# Mutating a minibinder against a HARE-type HTH protein

An arginine projects from one of the helices of the target, the HTH HARE-type domain-containing protein of Lysobacter arseniciresistens. It shares the binding site with hydrophobic side chains, and more arginines sit in the neighboring loops. Every structure and binding effect described here comes from computation, not experiment.

Target sequence: MGQPPTIQQRVVDIATALVKKRPDGARFIDIELAVLKVMPDINRNTLRGALNRFGNNLPQGIIRPARGLYVTPDAWAKRDKTKPVPWRVDRQREK

Starting binder, 84 residues: SEDYKEIRKELEEIVKNAKSFEQLSSEFFKLLEKYADNLVTVRDVLKRIHRKFKNPYLEFFEDYIDDVIEYKKEEEEEEEEEEQ

Computed backbone of the complex, before any changes:
């Protein structure tokens, strides 16, 4: 077995898992909150540097179809194309 | 507005003086905490600074602050629904 994963690699792994399980994908804040749940004591600057590097070096199987949005190609293809992303508009109340 | 001018001076100084992403990030997030009740103004200043300095790290901060503003809006809407 190799050396234990770096903090960067742990953040990337958490981010990748989150994006792959969410049909609407993830934003930076979603990833940050997920990492803090697993690594509550992580140095905040280390975390944000890892997020920046994640955004600049996307893992295989993750795309950035819009600024600040990370999603799988499959989820992007299956999205509701009649709605903008993110899906905050879905929370509007009907009459 | 007075907050706009103050935030602009602080953010410009941060961007001019920082020599690494870690330094820039540390100072930027202190600014976000200081102006937590006025993040929209911080975002507007950041967009102006980004056009002026063309620093690639600022793209990350723009994406991040947009997400935080949206997240706080969603959280506030959920709290209002629970109160009814």
């Amino acid at each position: 077995m190799g050396q234990p994963p770096t903090i960067q690699q742990r953040v990337v792994d958490i981010a990748t898992a989150l994006v792959k399980k969410r049909p609407d994908g993830a934003r930076f804040i979603d990833i940050e909150l997920a990492v803090l749940k697993v690594m509550p004591d992580i140095n905040r600057n280390t975390l944000r540097g890892a997020l920046n590097r994640f955004g600049n070096n996307l893992p295989q199987g993750i795309i950035r179809p819009a600024r600040g949005l990370y999603v799988t190609p499959d989820a992007w293809a299956k999205r509701d194309k009649t709605k903008p992303v993110p899906w905050r508009v879905d929370r509007q109340r009907e009459k | 507005s007075e907050d706009y001018k103050e935030i602009r001076k602080e953010l410009e100084e941060i961007v001019k003086n920082a020599k690494s992403f870690e330094q820039l990030s540390s100072e930027f997030f202190k600014l976000l905490e200081k102006y937590a009740d006025n993040l929209v103004t911080v975002r507007d200043v950041l967009k102006r600074i980004h056009r002026k300095f063309k620093n690639p790290y600022l793209e990350f901060f723009e994406d991040y602050i947009d997400d935080v503003i949206e997240y706080k809006k969603e959280e506030e809407e959920e709290e209002e629904e629970e109160e009814q």

That arginine is the target's Arg48, and the binder meets the site with its second and fourth helices. Each step mutates the parent sequence, meaning the best design so far, and is compared with it.

## F21T

The binder's Phe21, in helix 2, rests against the target's Arg48, Gly49 and Asn52. Would F21T likely compromise the binder's hold?

Yes, the predicted hold weakens, and no reliable pose emerges. Threonine is probably too short to cover the surface that the flat ring does.

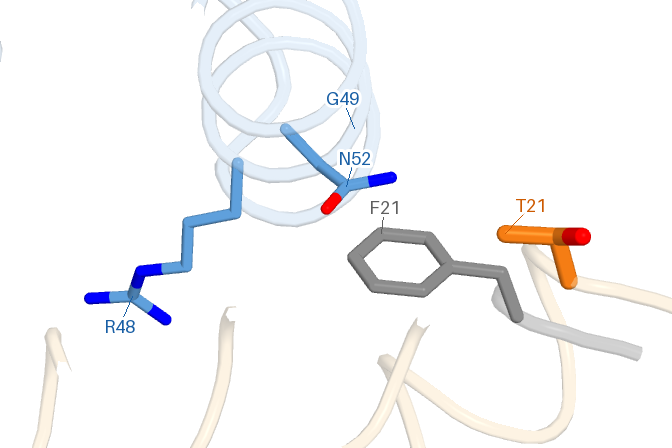
F21T near the target's Arg48, Gly49 and Asn52, with the old side chain gray, the new one orange and target residues blue. Each close-up shows one of several predicted models, with close polar atoms joined by dashes; the text follows the consensus of the predictions, so the two can differ.

## F29Y

The binder's Phe29, also in helix 2, leans on the target's Arg48. In what direction, if any, would F29Y move binding?

Downward, by prediction, with the binder's placement uncertain. The added hydroxyl may crowd this spot or find no partner.

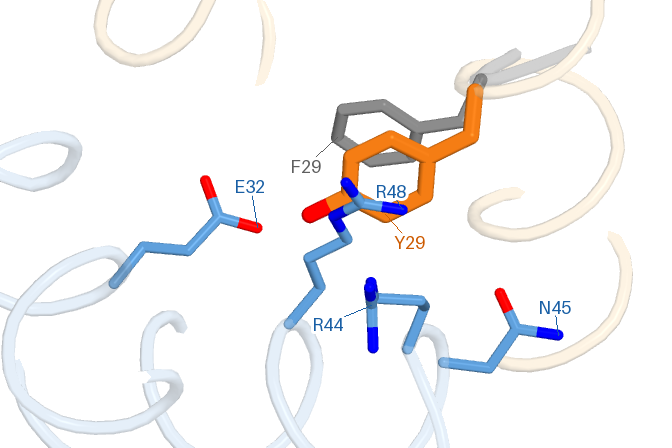
F29Y overlaid on the parent pose, with the target's Glu32, Arg44, Asn45 and Arg48.

## F21L

F21L puts leucine where the binder's ring meets the target's Arg48, Gly49 and Asn52. Would you keep it or drop it?

Drop it; computed binding suffers, and the pose is unresolved. Leucine is hydrophobic too, so the flat shape of phenylalanine seems to matter.

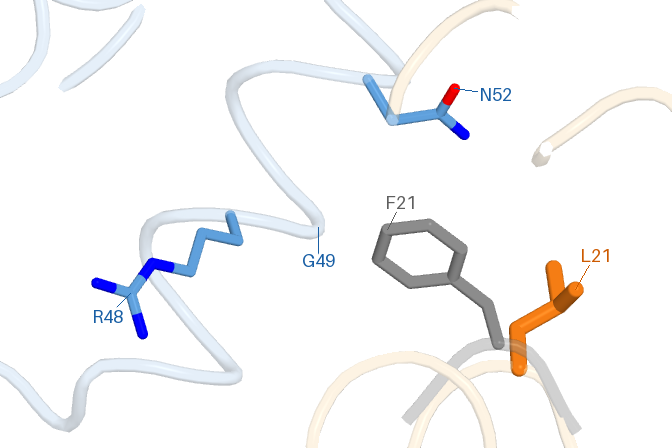
F21L overlaid on the parent pose, with the target's Arg48, Gly49 and Asn52.

## F29L

So if I introduce F29L, replacing the binder's ring at position 29 against the target's Arg48, does binding go down?

Yes, it is predicted to drop, with no dependable pose. An aromatic face can interact favorably with arginine's positive charge, which leucine cannot imitate.

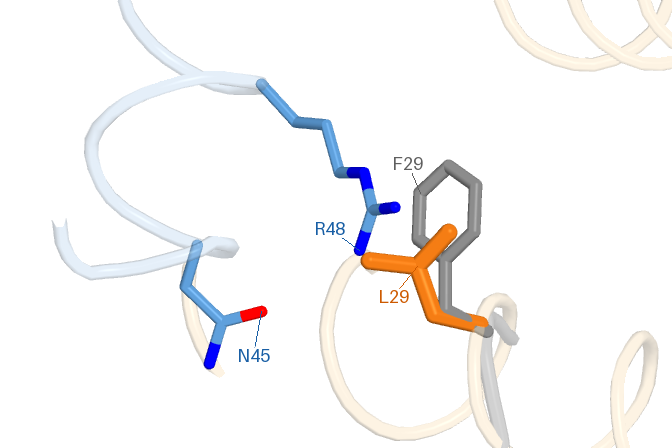
F29L overlaid on the parent pose, with the target's Asn45 and Arg48.

## Y64W

The binder's Tyr64, in helix 4, presses against the target's Glu32 and hydrogen-bonds to it. Any binding benefit from Y64W?

None; it is a predicted liability, and the docking becomes uncertain. Tryptophan is bulkier and lacks the hydroxyl that probably makes that bond.

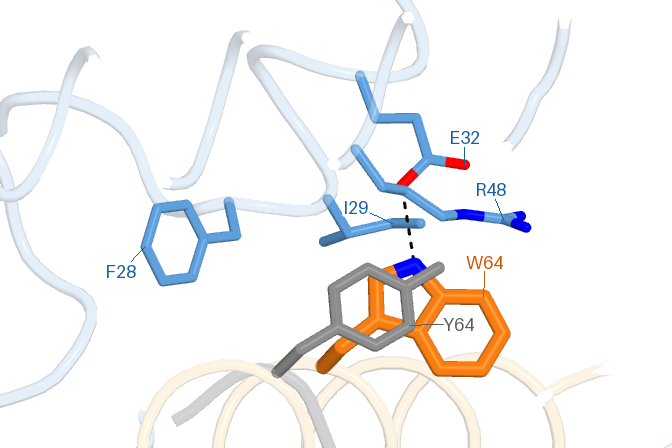
Y64W near the target's Phe28, Ile29, Glu32 and Arg48.

## S26A

The binder's Ser26, in helix 2, only grazes the target's Asn45. True or false: the S26A variant binds less tightly than the parent sequence.

False; it is predicted to bind far more tightly, and it becomes the parent sequence. Ala26 still just brushes Asn45. Elsewhere, the binder's Glu59 gains packing and a salt bridge with the target's Arg67, and its Tyr64 hydrogen-bonds to the target's Arg48, while its Asp63 loses a salt bridge to the target's Arg64. Local contacts do not explain the gain, though alanine may steady the helix or let it sit closer.

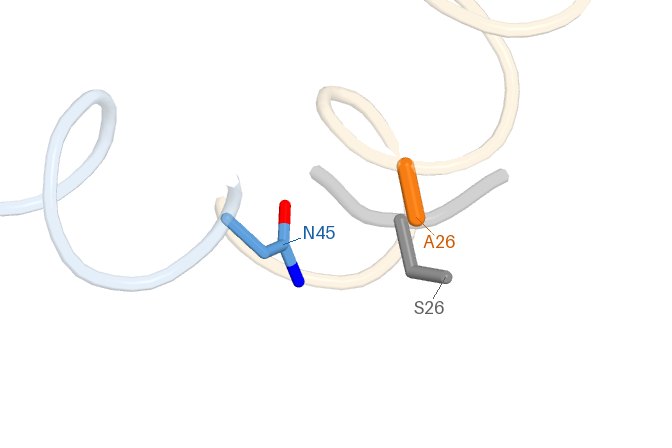
S26A beside the target's Asn45.

## F21Y

Would F21Y, adding a hydroxyl to the binder's ring against the target's Arg48, Gly49 and Asn52, likely compromise the hold?

Yes, severely in the prediction, and no trustworthy pose remains. Together with threonine and leucine, this suggests a snug fit for an unadorned ring.

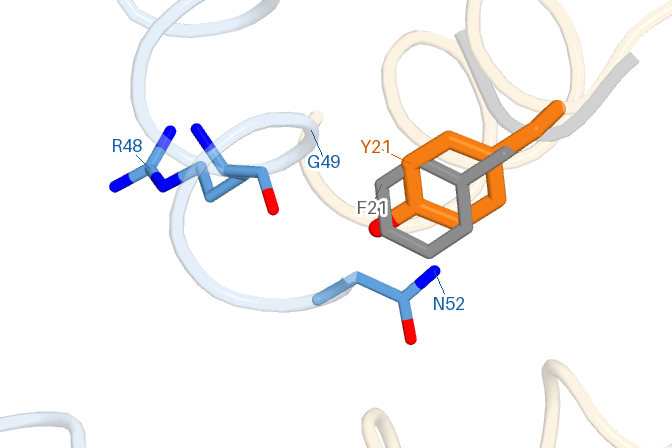
F21Y overlaid on the parent pose, with the target's Arg48, Gly49 and Asn52.

## E62V

The binder's Glu62, in helix 4, forms a salt bridge with the target's Arg67. Which way, if at all, would E62V move binding?

Sharply downward, as computed, leaving the pose in doubt. Valine cannot pair with arginine, and its branched shape suits helices less well; both may contribute.

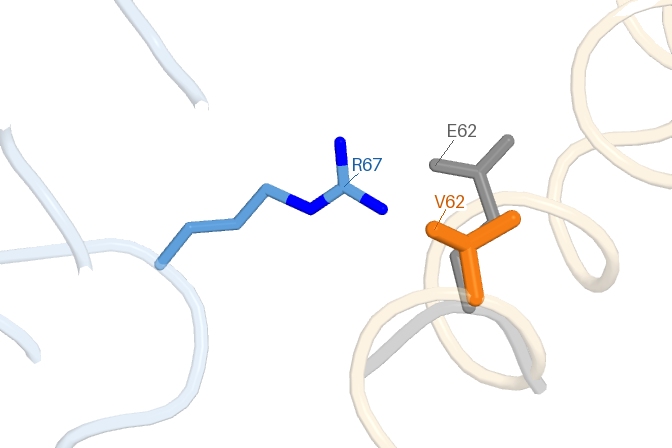
E62V overlaid on the parent pose, with the target's Arg67.

## F60L

The binder's Phe60, in helix 4, nestles among the target's Phe28, Arg48, Leu51 and Asn52. Would you keep F60L or drop it?

Drop it; predicted binding suffers badly, and the binder finds no clear placement. Leucine probably underfills this partly hydrophobic pocket.

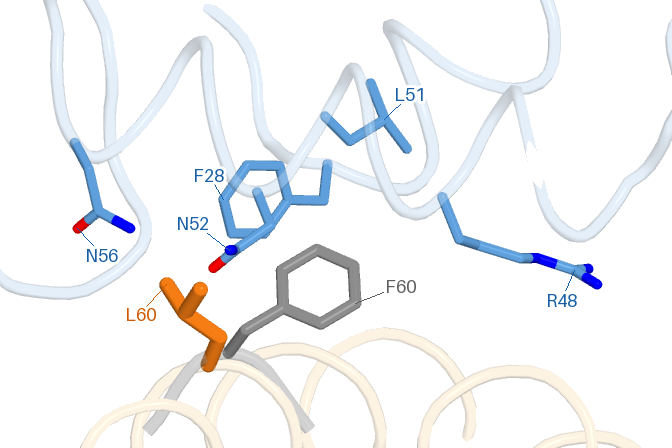
F60L overlaid on the parent pose, with the target's Phe28, Arg48, Leu51, Asn52 and Asn56.

## E59Q

The binder's Glu59, in helix 4, engages the target's Arg67 through packing, a salt bridge and a backbone hydrogen bond. If I introduce E59Q, does binding go down?

Yes, the predicted drop is large, and the pose is unreliable. Glutamine nearly matches glutamate in shape, which points to the lost charge.

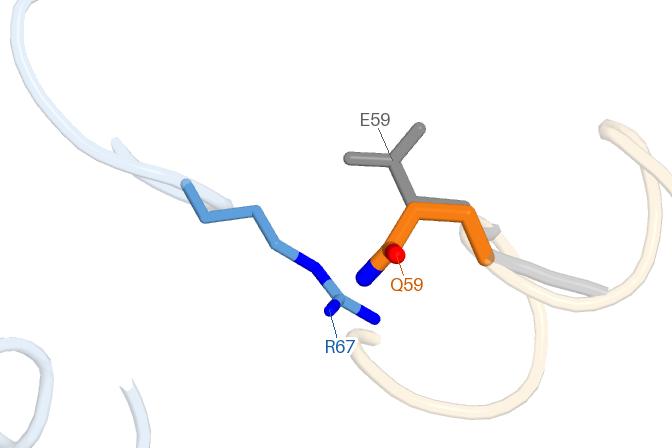
E59Q overlaid on the parent pose, with the target's Arg67.

## E70I

The binder's Glu70, further along helix 4, makes salt bridges with the target's Arg27 and Arg91. Is there any benefit from E70I?

No, it is expected to weaken binding. Ile70 settles against the target's Trp87, but that hydrophobic contact apparently does not repay the lost charge pairing.

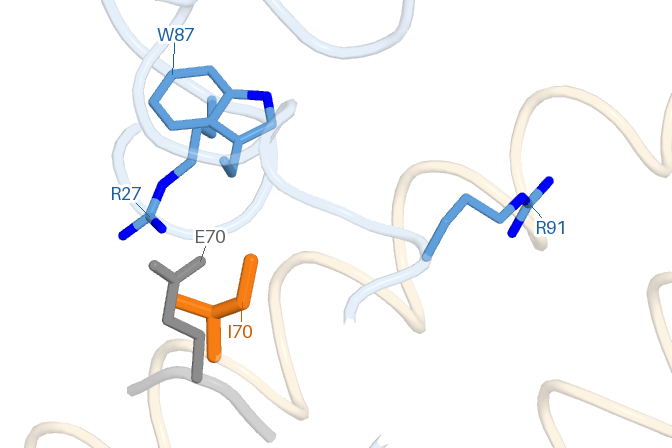
E70I near the target's Arg27, Trp87 and Arg91.

## E62Q

E62Q neutralizes the binder's Glu62, which pairs with the target's Arg67. True or false: this variant binds less tightly than the parent sequence.

True; predicted binding is weaker. Gln62 hardly reaches Arg67, and the binder's Glu59 loses its grip on that arginine too. New salt bridges, from the binder's Asp63 and Asp66 to the target's Arg64 and Arg67 respectively, seem not to compensate. As with valine, the missing charge is a likely cause.

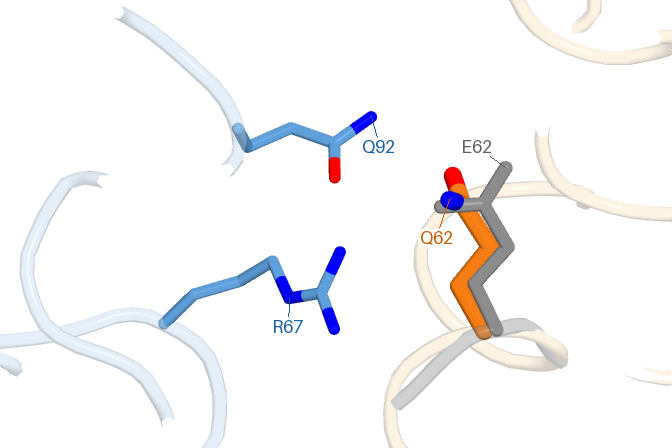
E62Q near the target's Arg67 and Gln92.

## F60Y

Would F60Y, at the binder's ring among the target's Phe28, Arg48, Leu51 and Asn52, likely loosen the hold?

Yes, greatly by prediction, and no convincing pose is found. The pocket that leucine seems to underfill may have no room or partner for a hydroxyl.

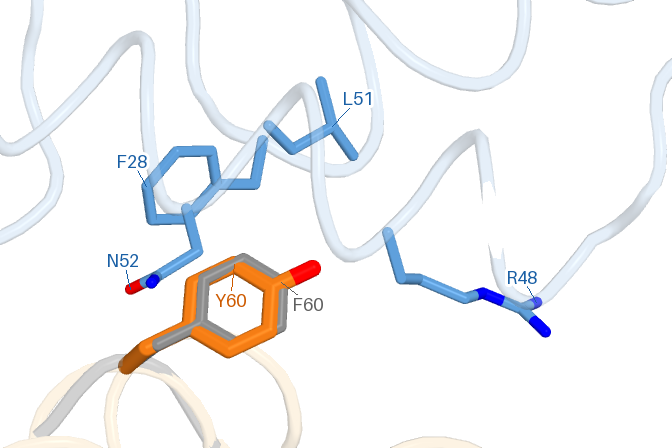
F60Y overlaid on the parent pose, with the target's Phe28, Arg48, Leu51 and Asn52.

## D66E

The binder's Asp66, in helix 4, has no lasting contact with the target. In what direction, if any, would D66E move binding?

Upward, in the prediction, so the parent sequence now carries S26A+D66E. Glu66 lies against the target's Arg91. Glutamate keeps the charge, reaches further and favors helices more than aspartate, any of which could help.

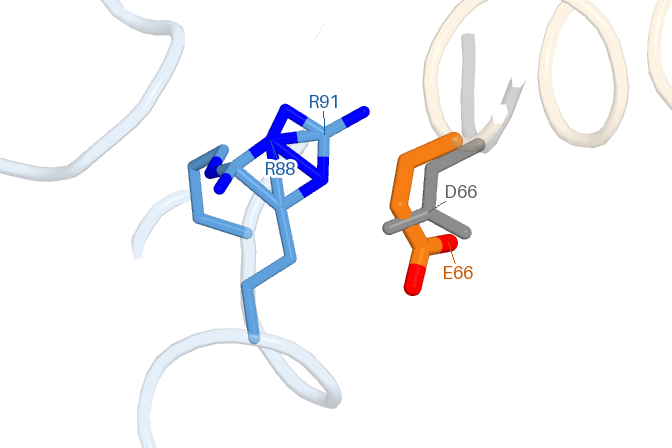
D66E near the target's Arg88 and Arg91.

## D63E

The binder's Asp63, in helix 4, touches the target's Phe28, Arg67 and Gly68, with a salt bridge to Arg67 and a hydrogen bond to Gly68's backbone. Would you keep D63E or drop it?

Drop it; modelled binding suffers. Glu63 still touches Phe28 and Gly68, but now pairs with the target's Arg64 and hydrogen-bonds to its Tyr70. The binder's Glu59 also loses its packing and backbone bond with Arg67. The extra length seems to disturb a close fit around that loop.

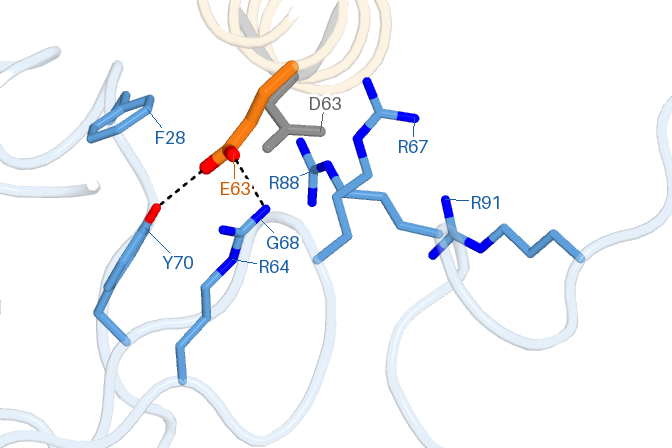
D63E among the target's Phe28, Arg64, Arg67, Gly68, Tyr70, Arg88 and Arg91.

## F29L with S26A+D66E

The binder's Phe29 still leans on the target's Arg48. So if I introduce F29L into this parent sequence, does binding go down?

Yes, the computed fall is steep, and the pose is again unresolved. The retained mutations apparently cannot stand in for the ring.

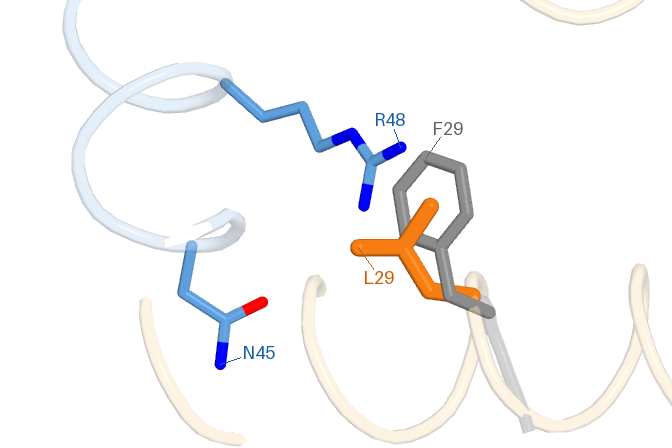
F29L overlaid on the parent pose, with the target's Asn45 and Arg48.

## E62W

The binder's Glu62 pairs with the target's Arg67 but also lies near the target's like-charged Glu94. Any binding benefit from E62W?

None; it is a major predicted liability, with no well-defined pose. Any relief from repulsion seems outweighed by losing the salt bridge, which valine and glutamine cannot make either.

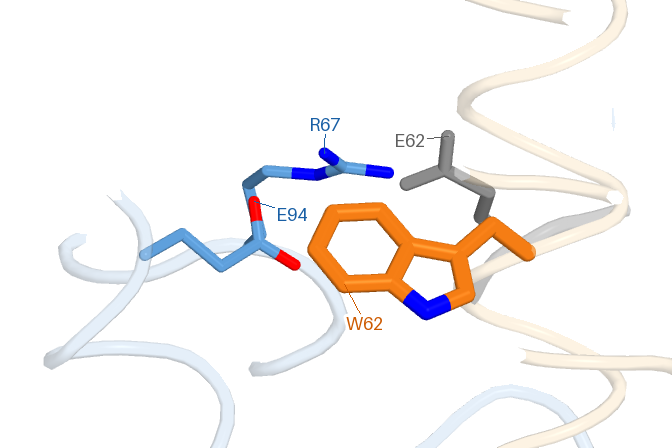
E62W overlaid on the parent pose, with the target's Arg67 and Glu94.

## D67S

The binder's Asp67, in helix 4, contacts the target's Arg27 and Ile29 and hydrogen-bonds to the backbone of its Phe28 and Ile29. True or false: the D67S variant binds less tightly than the parent sequence.

False; predicted binding tightens, and D67S joins the parent sequence. Ser67 keeps the packing and the bond to Ile29, giving up the one to Phe28. The binder's Tyr64 now reaches the target's Leu51, and its Val68 meets the target's Ile29. A smaller, neutral side chain may let the helix settle closer.

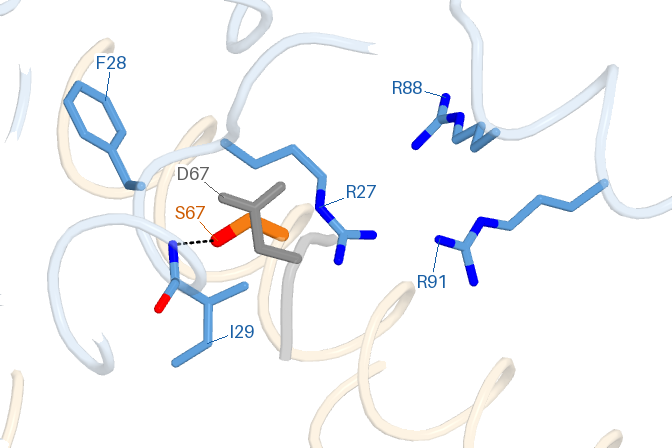
D67S near the target's Arg27, Phe28, Ile29, Arg88 and Arg91.

## A26N

The binder's Ala26 only skims the target's Asn45. Would A26N likely compromise the hold?

Yes, the predicted loss is large. Asn26 hydrogen-bonds to Asn45, which the binder's Glu22 now touches too. However, the binder's Tyr64 loses the target's Arg48 and Leu51, and its Glu59 no longer rests on the target's Arg67. Since serine also trails alanine, a larger, polar group here may shift the binder out of its best seat.

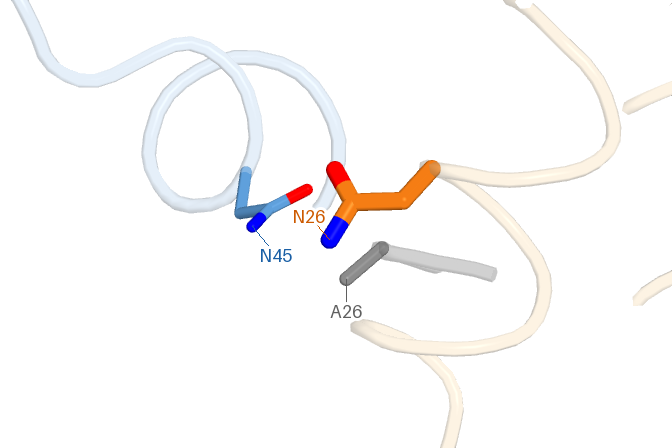
A26N beside the target's Asn45.

## S26A+D66E+D67S

The best design overall carries these three mutations. It is predicted to bind far better than the starting binder, with a confidently modelled interface, although Glu66's contact with the target's Arg91 does not persist in the final model.

Final sequence: SEDYKEIRKELEEIVKNAKSFEQLSAEFFKLLEKYADNLVTVRDVLKRIHRKFKNPYLEFFEDYIESVIEYKKEEEEEEEEEEQ

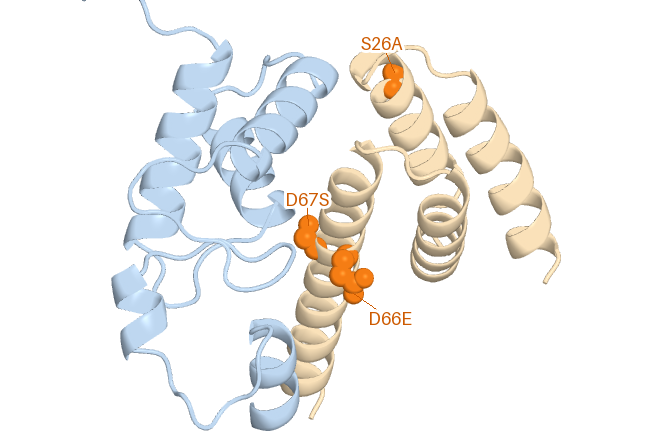
The final complex, with the target pale blue, the binder pale orange and the mutated side chains as orange spheres.

## What does this target want from a binder?

The predictions favor phenylalanine at binder positions 21, 29 and 60, clustered around the target's Arg48; both leucine and tyrosine fare worse at each. Tyrosine suits binder position 64, where it hydrogen-bonds to the target's Glu32 and Arg48. The binder's Val68 and Tyr71 cover the target's Ile29, though neither is tested by mutation.

Toward the target's loop arginines, the predictions favor acids: glutamate at binder positions 59 and 62 and the shorter aspartate at 63, all facing Arg67, and glutamate at 70 facing Arg27. Glutamate is also preferred to aspartate at binder position 66.

Small side chains do best at binder positions 26 and 67, alanine and serine respectively. The predictions argue against reshaping the aromatic anchors, neutralizing the acids at 59, 62 and 70, or adding bulk at 26, even when it brings a new hydrogen bond.